# Side chains at the interface of a minibinder and an RHS repeat protein

The target was a bacterial RHS repeat protein, possibly a single domain of it.

Target sequence: MIYTRQRKRTQLPGGYFHLQEERSKTRVSGYGHGDHIKLKDEYGNIWRGSATRNPDNSVAYRFRDGQGRTLTGVSDNVAVTLRDEKGNTWKGVVD

Starting binder sequence: SSEELARAAARVYREVTRELRAQGYDPGSPAYDRALDREGMNRMIPILLGYSEDEFDRAFELLKREDPAAAQMLIDAYLDLLGELERARRRQ

The predicted pose of the binder on its target:
């Protein structure tokens, strides 16, 4: 059996996500458990995603919505910056 | 038990998807995805309150192998539950 990595405050932040697209101010928020993350925008659209720890200790995120659109980017464990397919920037935090 | 939770999730998934198709939802549509998410959450959260995190984790792994769609509904509902609990904890 492989031990489950204990969540330290710095490994996979887990917990609550709050992000906003900088131009439109559209917000998404939600929760993560393990490497599974689910976010909803204020209209109820669902984004599902995953997290991966990089060798430099940053966390890479990848999300898709129901239409296959994507958000990708990285965090320093608290501050998150993502880019969508059109190059728009989404920023926020994981708490 | 984790087996009971996995069976319950599979049952709820079959019931919800049957009901949504009968209402005319297109399984490939965003409207179907949102409706399945809402109904799965409403039915699964009361059930999930009776199980531990360890039981959930094992149930999810068991279900993933046999019924990936039901497993997705299960984890989606669990994440909603965790979010509700976190928001309640933070507010007051």
């Amino acid at each position: 059996m492989i031990y489950t990595r204990q969540r330290k405050r710095t490994q996979l932040p887990g917990g609550y996500f709050h992000l906003q697209e900088e131009r439109s101010k559209t917000r998404v928020s939600g929760y993560g458990h393990g490497d599974h993350i689910k976010l909803k925008d204020e209209y109820g659209n669902i984004w599902r995603g995953s997290a991966t720890r990089n060798p430099d200790n940053s966390v890479a995120y990848r999300f898709r919505d129901g239409q296959g659109r994507t958000l990708t980017g990285v965090s320093d464990n608290v501050a998150v910056t993502l880019r969508d397919e059109k190059g728009n920037t989404w920023k926020g935090v994981v708490d | 038990s984790s087996e009971e939770l996995a069976r319950a999730a599979a049952r709820v998934y079959r019931e919800v998807t049957r009901e949504l198709r009968a209402q005319g939802y297109d399984p490939g549509s965003p409207a179907y995805d949102r409706a399945l998410d809402r109904e799965g959450m409403n039915r699964m959260i009361p059930i999930l309150l009776g199980y531990s995190e360890d039981e959930f984790d094992r149930a999810f792994e068991l279900l993933k192998r046999e019924d990936p769609a039901a497993a997705q509904m299960l984890i989606d509902a669990y994440l909603d539950l965790l979010g509700e609990l976190e928001r309640a904890r933070r507010r007051q």

Every structure and outcome described here was computed, and none was measured.

## Helices 3 and 4 against the target's strands

The first variant changed D to Q at position 76, in binder helix 4. D76 had formed a salt bridge with target R48 and met target K38 through packing and a backbone hydrogen bond. The predicted effect was that binding got much weaker. The variant could not be placed reliably on the target, probably because neutral glutamine cannot replace an acid between two basic residues. The starting design remained the parent, the best design so far and the basis for the next variant.

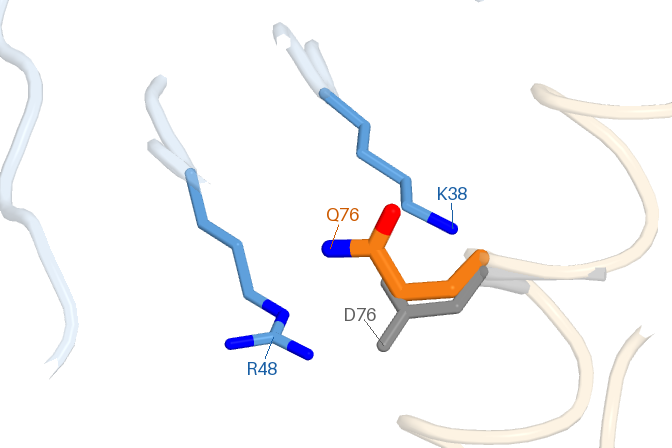
D to Q at position 76, overlaid on the parent's pose, with the old side chain gray, the new one orange and target K38 and R48 blue. In every panel, a dashed line is a polar contact in that particular model; a bond that most other predictions lack is treated as absent in the text.

In helix 3, F to K at position 60 replaced a ring that had rested against target H36. As a result, predicted affinity was gained, and this variant became the parent. K60 hydrogen-bonded to target H36, which binder L79 now touched too, although the salt bridges from binder D33 to target R48 and binder D80 to target K40 disappeared. A polar partner may have suited the histidine better.

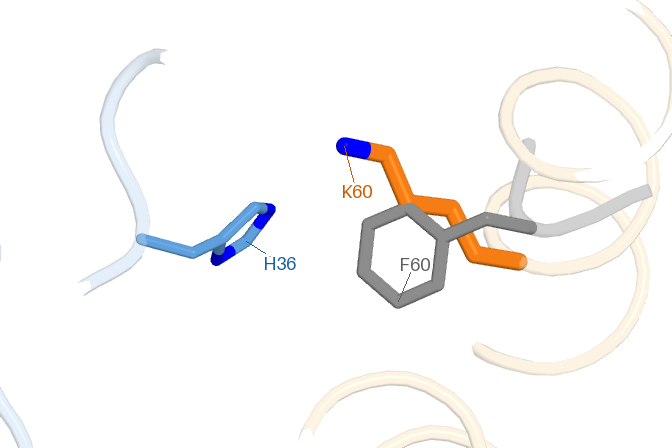
F to K at position 60, beside target H36.

L to F at position 79 enlarged a helix 4 residue that had nestled against target H33, H36, I37 and K38. Carrying it, the binder was expected to attach less firmly, so the parent was kept. Of those partners F79 retained only H36, while helix 3 traded hydrogen bonds to the two histidines for salt bridges to target R9. The rigid ring probably fitted poorly where leucine had sat.

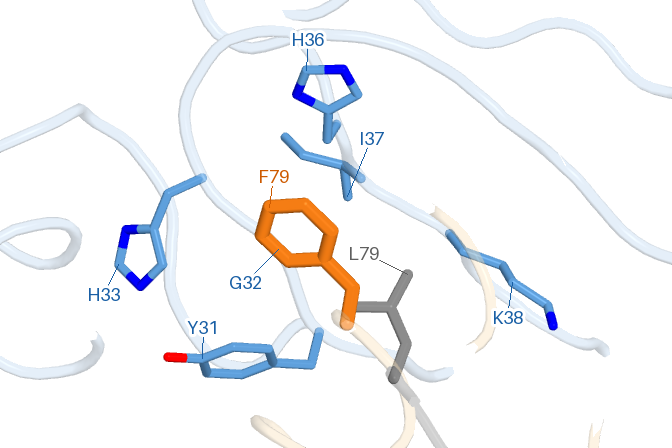
L to F at position 79, with target Y31, G32, H33, H36, I37 and K38.

Further along helix 4, one variant combined L to W at position 82 with R to F at position 87. L82 had touched target Y31 and H33, and R87 had met target Y16 through packing and a backbone hydrogen bond. The pair made for a worse binder in the prediction and was dropped. W82 kept only target H33, and F87 left target Y16 and merely grazed target Y31. Poorer contact with these tyrosines was a plausible cause, but neither replacement could be blamed alone.

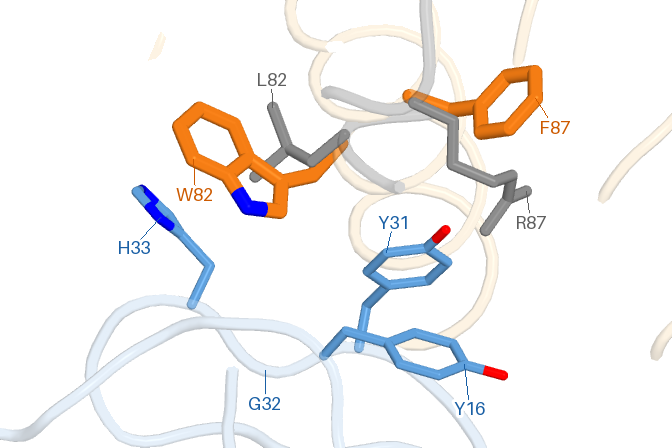
L to W at position 82 and R to F at position 87, with target Y16, Y31, G32 and H33.

Another helix 4 variant paired D to Q at position 76 with E to V at position 86. D76 had engaged target K38 and R48, while E86 had lain against target Y16 and Y31. The combination was computed to be strongly unfavorable for binding and was discarded. No dependable complex emerged. Since Q76 alone had been very costly in the starting design, it may have accounted for this loss too, leaving the valine's effect unknown.

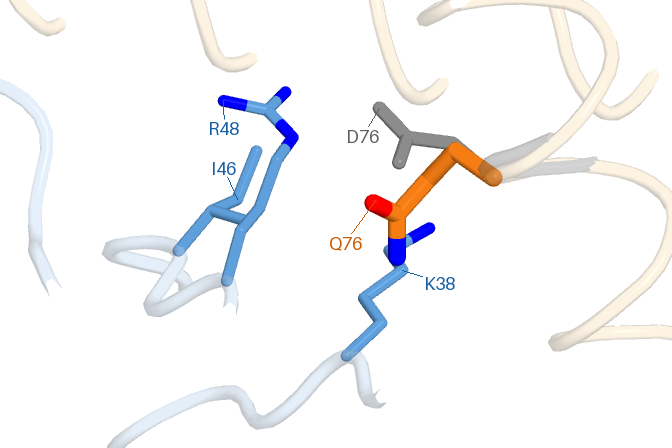
D to Q at position 76, overlaid on the parent's pose near target K38, I46 and R48.

## Around target R9 and K38

F to Y at position 56 added a hydroxyl to a helix 3 residue that had made no consistent target contact. Under this replacement, modelled affinity moved upward, and the new parent carried both Y56 and K60. Y56 only brushed target R9, but binder E53 and D57 both formed salt bridges with that arginine. Meanwhile, binder E53 and L82 let go of target H33, and binder K60 lost its hydrogen bond to target H36.

The tyrosine may have helped helix 3 settle toward target R9. Similar salt bridges had appeared in the unsuccessful F79 variant, however, so they did not guarantee a gain.

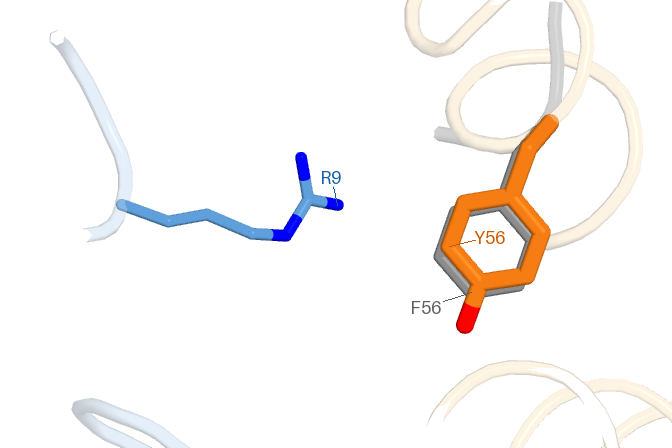
F to Y at position 56, beside target R9.

D to P at position 80 replaced a helix 4 acid that had leaned on target K38 and paired with its charge. The expected effect was far weaker binding, and the parent stood. The prediction gave no trustworthy bound arrangement. Proline lacks both the negative charge and the backbone NH that a helix uses for hydrogen bonding, so it probably removed an attraction and distorted the main binding helix at once.

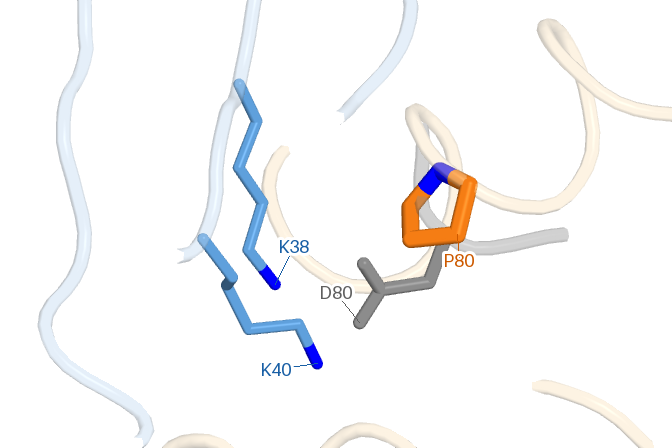
D to P at position 80, overlaid on the parent's pose near target K38 and K40.

Y to F at position 51 removed a hydroxyl from a binder loop residue with no lasting target contact. Predicted affinity was neither appreciably gained nor lost, and Y51 was retained. F51 also stayed clear of the target, suggesting that the hydroxyl mattered little to the interface.

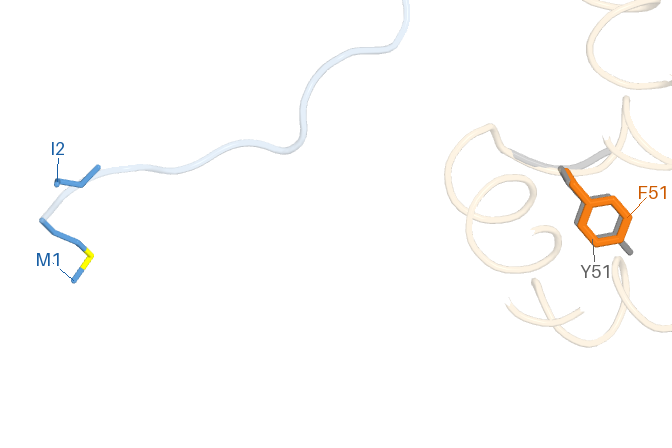
Y to F at position 51, with target M1 and I2.

E to R at position 53 reversed a charge in helix 3, where E53 had packed against target R9 and formed a salt bridge with it. With arginine there, the binder was predicted to attach much less firmly, and the variant was set aside. R53 still touched target R9, but now placed one positive charge beside another. Attraction had probably become repulsion, which shows why keeping a contact is not enough.

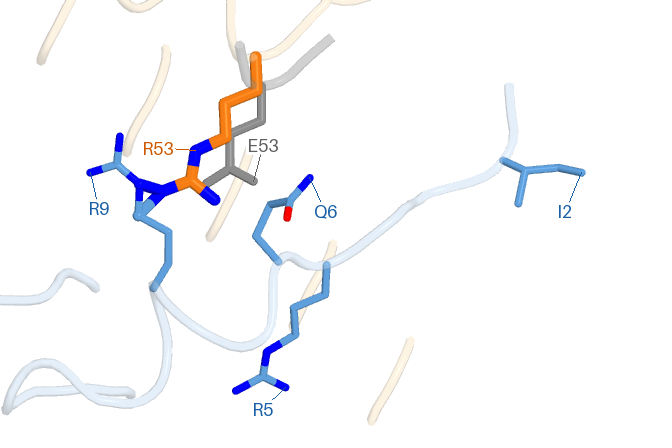
E to R at position 53, with target I2, R5, Q6 and R9.

L to F at position 79 was next made in the parent carrying Y56, where the leucine had contacted target H36, I37 and K38. In the modelling it made for a far worse binder and was not kept. This time no reliable placement was found. Losses in two different parents suggested that the ring itself was a poor match for this site.

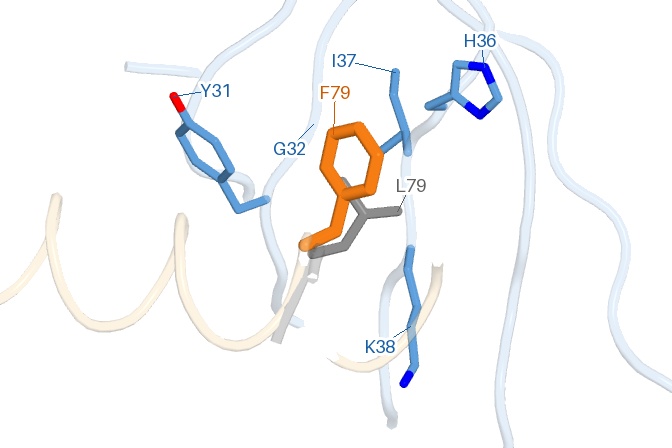
L to F at position 79, with target Y31, G32, H36, I37 and K38.

## The margins of the interface

L to E at position 49 put an acid in helix 2, at a site without any persistent target contact. The replacement was predicted to be unfavorable for binding, so L49 stayed. E49 found no partner either, yet binder E53 and D57 lost their salt bridges to target R9, and binder E53, L79 and L82 returned to target H33. The effect was presumably indirect, perhaps through altered packing between the binder's helices.

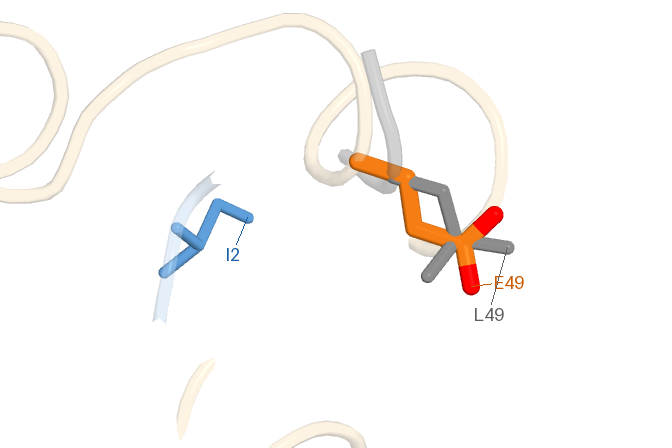
L to E at position 49, with target I2.

L to M at position 81 concerned a helix 4 residue that had likewise made no regular contact with the target. Under this replacement, computed affinity hardly moved, and the parent was unchanged. M81 did not engage the target, and one medium-sized hydrophobic side chain apparently served as well as the other.

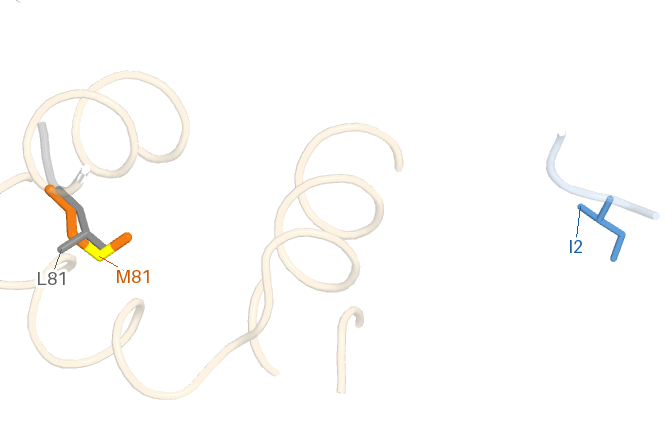
L to M at position 81, with target I2.

## Contacts across helices 2, 3 and 4

R to K at position 34, in helix 2, was combined with L to F at position 79, in helix 4. R34 had lain against target G44 and hydrogen-bonded to target N45, while L79 had covered target H36, I37 and K38. The predicted effect was that binding got much weaker, and neither replacement was carried forward. The binder's position on the target became uncertain. F79 alone had caused a large loss in this parent, so the variant said little about lysine at position 34.

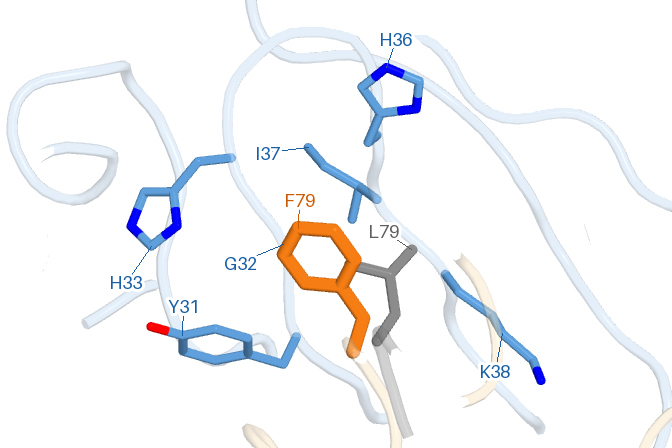
L to F at position 79, with target Y31, G32, H33, H36, I37 and K38.

E to L at position 86 put a hydrophobic side chain where the helix 4 glutamate had touched target Y16 and Y31. As a result, modelled affinity was lost, and E86 was kept. L86 touched the same tyrosines, and binder K64 even gained a hydrogen bond to target H36. The contacts did not explain the loss.

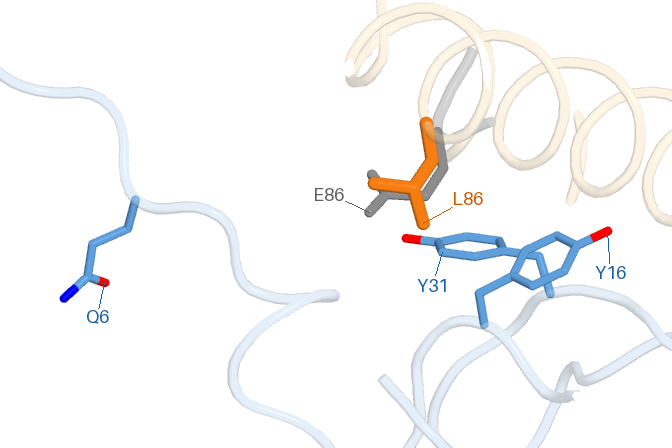
E to L at position 86, with target Q6, Y16 and Y31.

Y to A at position 56 removed the helix 3 ring that had lightly touched target R9. Carrying alanine, the binder was expected to attach less firmly, so the parent stood. A56 made no sustained target contact. Tyrosine had now outperformed both phenylalanine and alanine, suggesting that its hydroxyl-bearing ring helped through its reach toward target R9 or by supporting neighboring side chains.

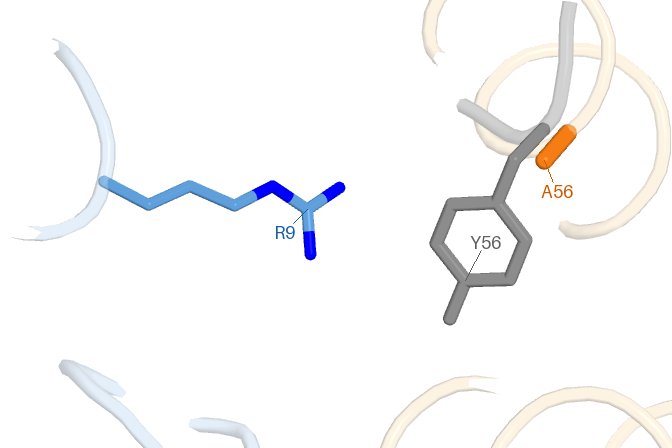
Y to A at position 56, beside target R9.

In helix 4, Y to R at position 78 came together with D to E at position 80. Y78 had skimmed target R9, and D80 had packed and formed a salt bridge with target K38. The pair made for a better predicted binder and joined Y56 and K60 in the new parent. E80 formed salt bridges with both target K38 and K40, while binder P30 gained packing against target Q67 and binder R34 against target N45. R78 sat near the like charge of target R9.

Glutamate's extra methylene plausibly let it reach both lysines. Neither replacement was tested alone, however, so the gain could be credited only to the pair.

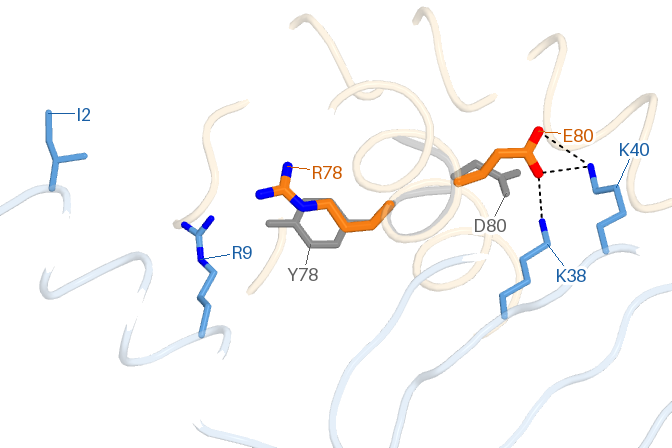
Y to R at position 78 and D to E at position 80, with target I2, R9, K38 and K40.

G to E at position 83 added a side chain where helix 4 had only just reached target Y16 and Y31. The replacement was computed to be roughly neutral for binding and was not adopted. E83 lay against target Y16, G30 and Y31 and hydrogen-bonded to target S29. At target Y16, binder R87 exchanged packing for a hydrogen bond, and binder R90 gained packing. The cost of partly burying a charge may have offset the added contacts.

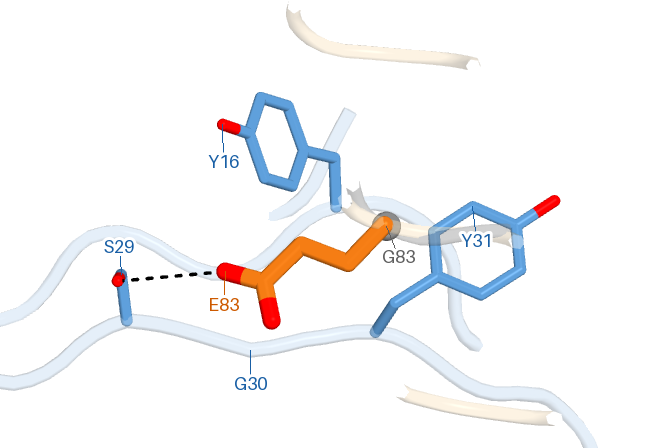
G to E at position 83, with target Y16, S29, G30 and Y31.

## The interface as a whole

The best design overall carried F to Y at position 56, F to K at position 60, Y to R at position 78 and D to E at position 80. It was predicted to bind far better than the starting design, and its interface was modelled with confidence.

Final binder sequence: SSEELARAAARVYREVTRELRAQGYDPGSPAYDRALDREGMNRMIPILLGYSEDEYDRAKELLKREDPAAAQMLIDARLELLGELERARRRQ

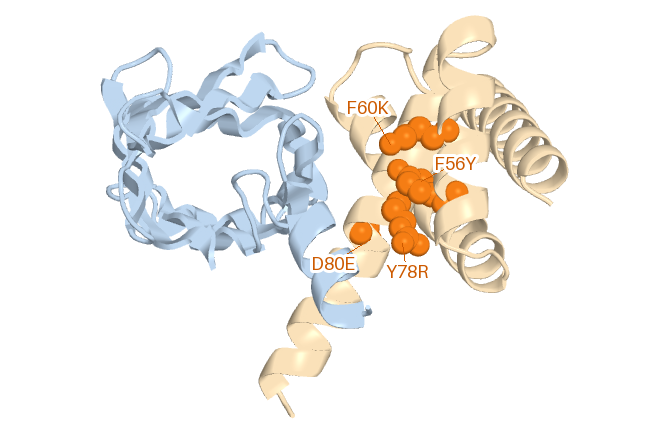
The final complex, with the target pale blue, the binder pale orange and the side chains that differ from the start shown as orange spheres.

The predictions favored a binder that offered acids to the target's basic residues. Binder D37 and E80 paired with target K38 and K40, binder D76 with target R48, and binder E53 with target R5 and R9. Among these charges, helix 4 supplied aliphatic packing, with L79 against target H36, I37 and K38, flanked by binder I75 and L82. Binder E86 and R87 covered target Y16, and binder R90 paired with target D95. At another edge, binder P30 met target Q67 and binder R34 met target G44 and N45. Tyrosine was preferred at binder position 56 and lysine at position 60, although neither was a main contact in the final complex.

On the binder, the predictions argued against removing the charge at position 76, reversing it at 53, or placing proline at 80 or phenylalanine at 79. Smaller penalties followed glutamate at 49, alanine at 56, leucine at 86 and the aromatic pair at 82 and 87. Overall, they favored complementary charges and closely fitting side chains on an intact helix 4 over added hydrophobic bulk.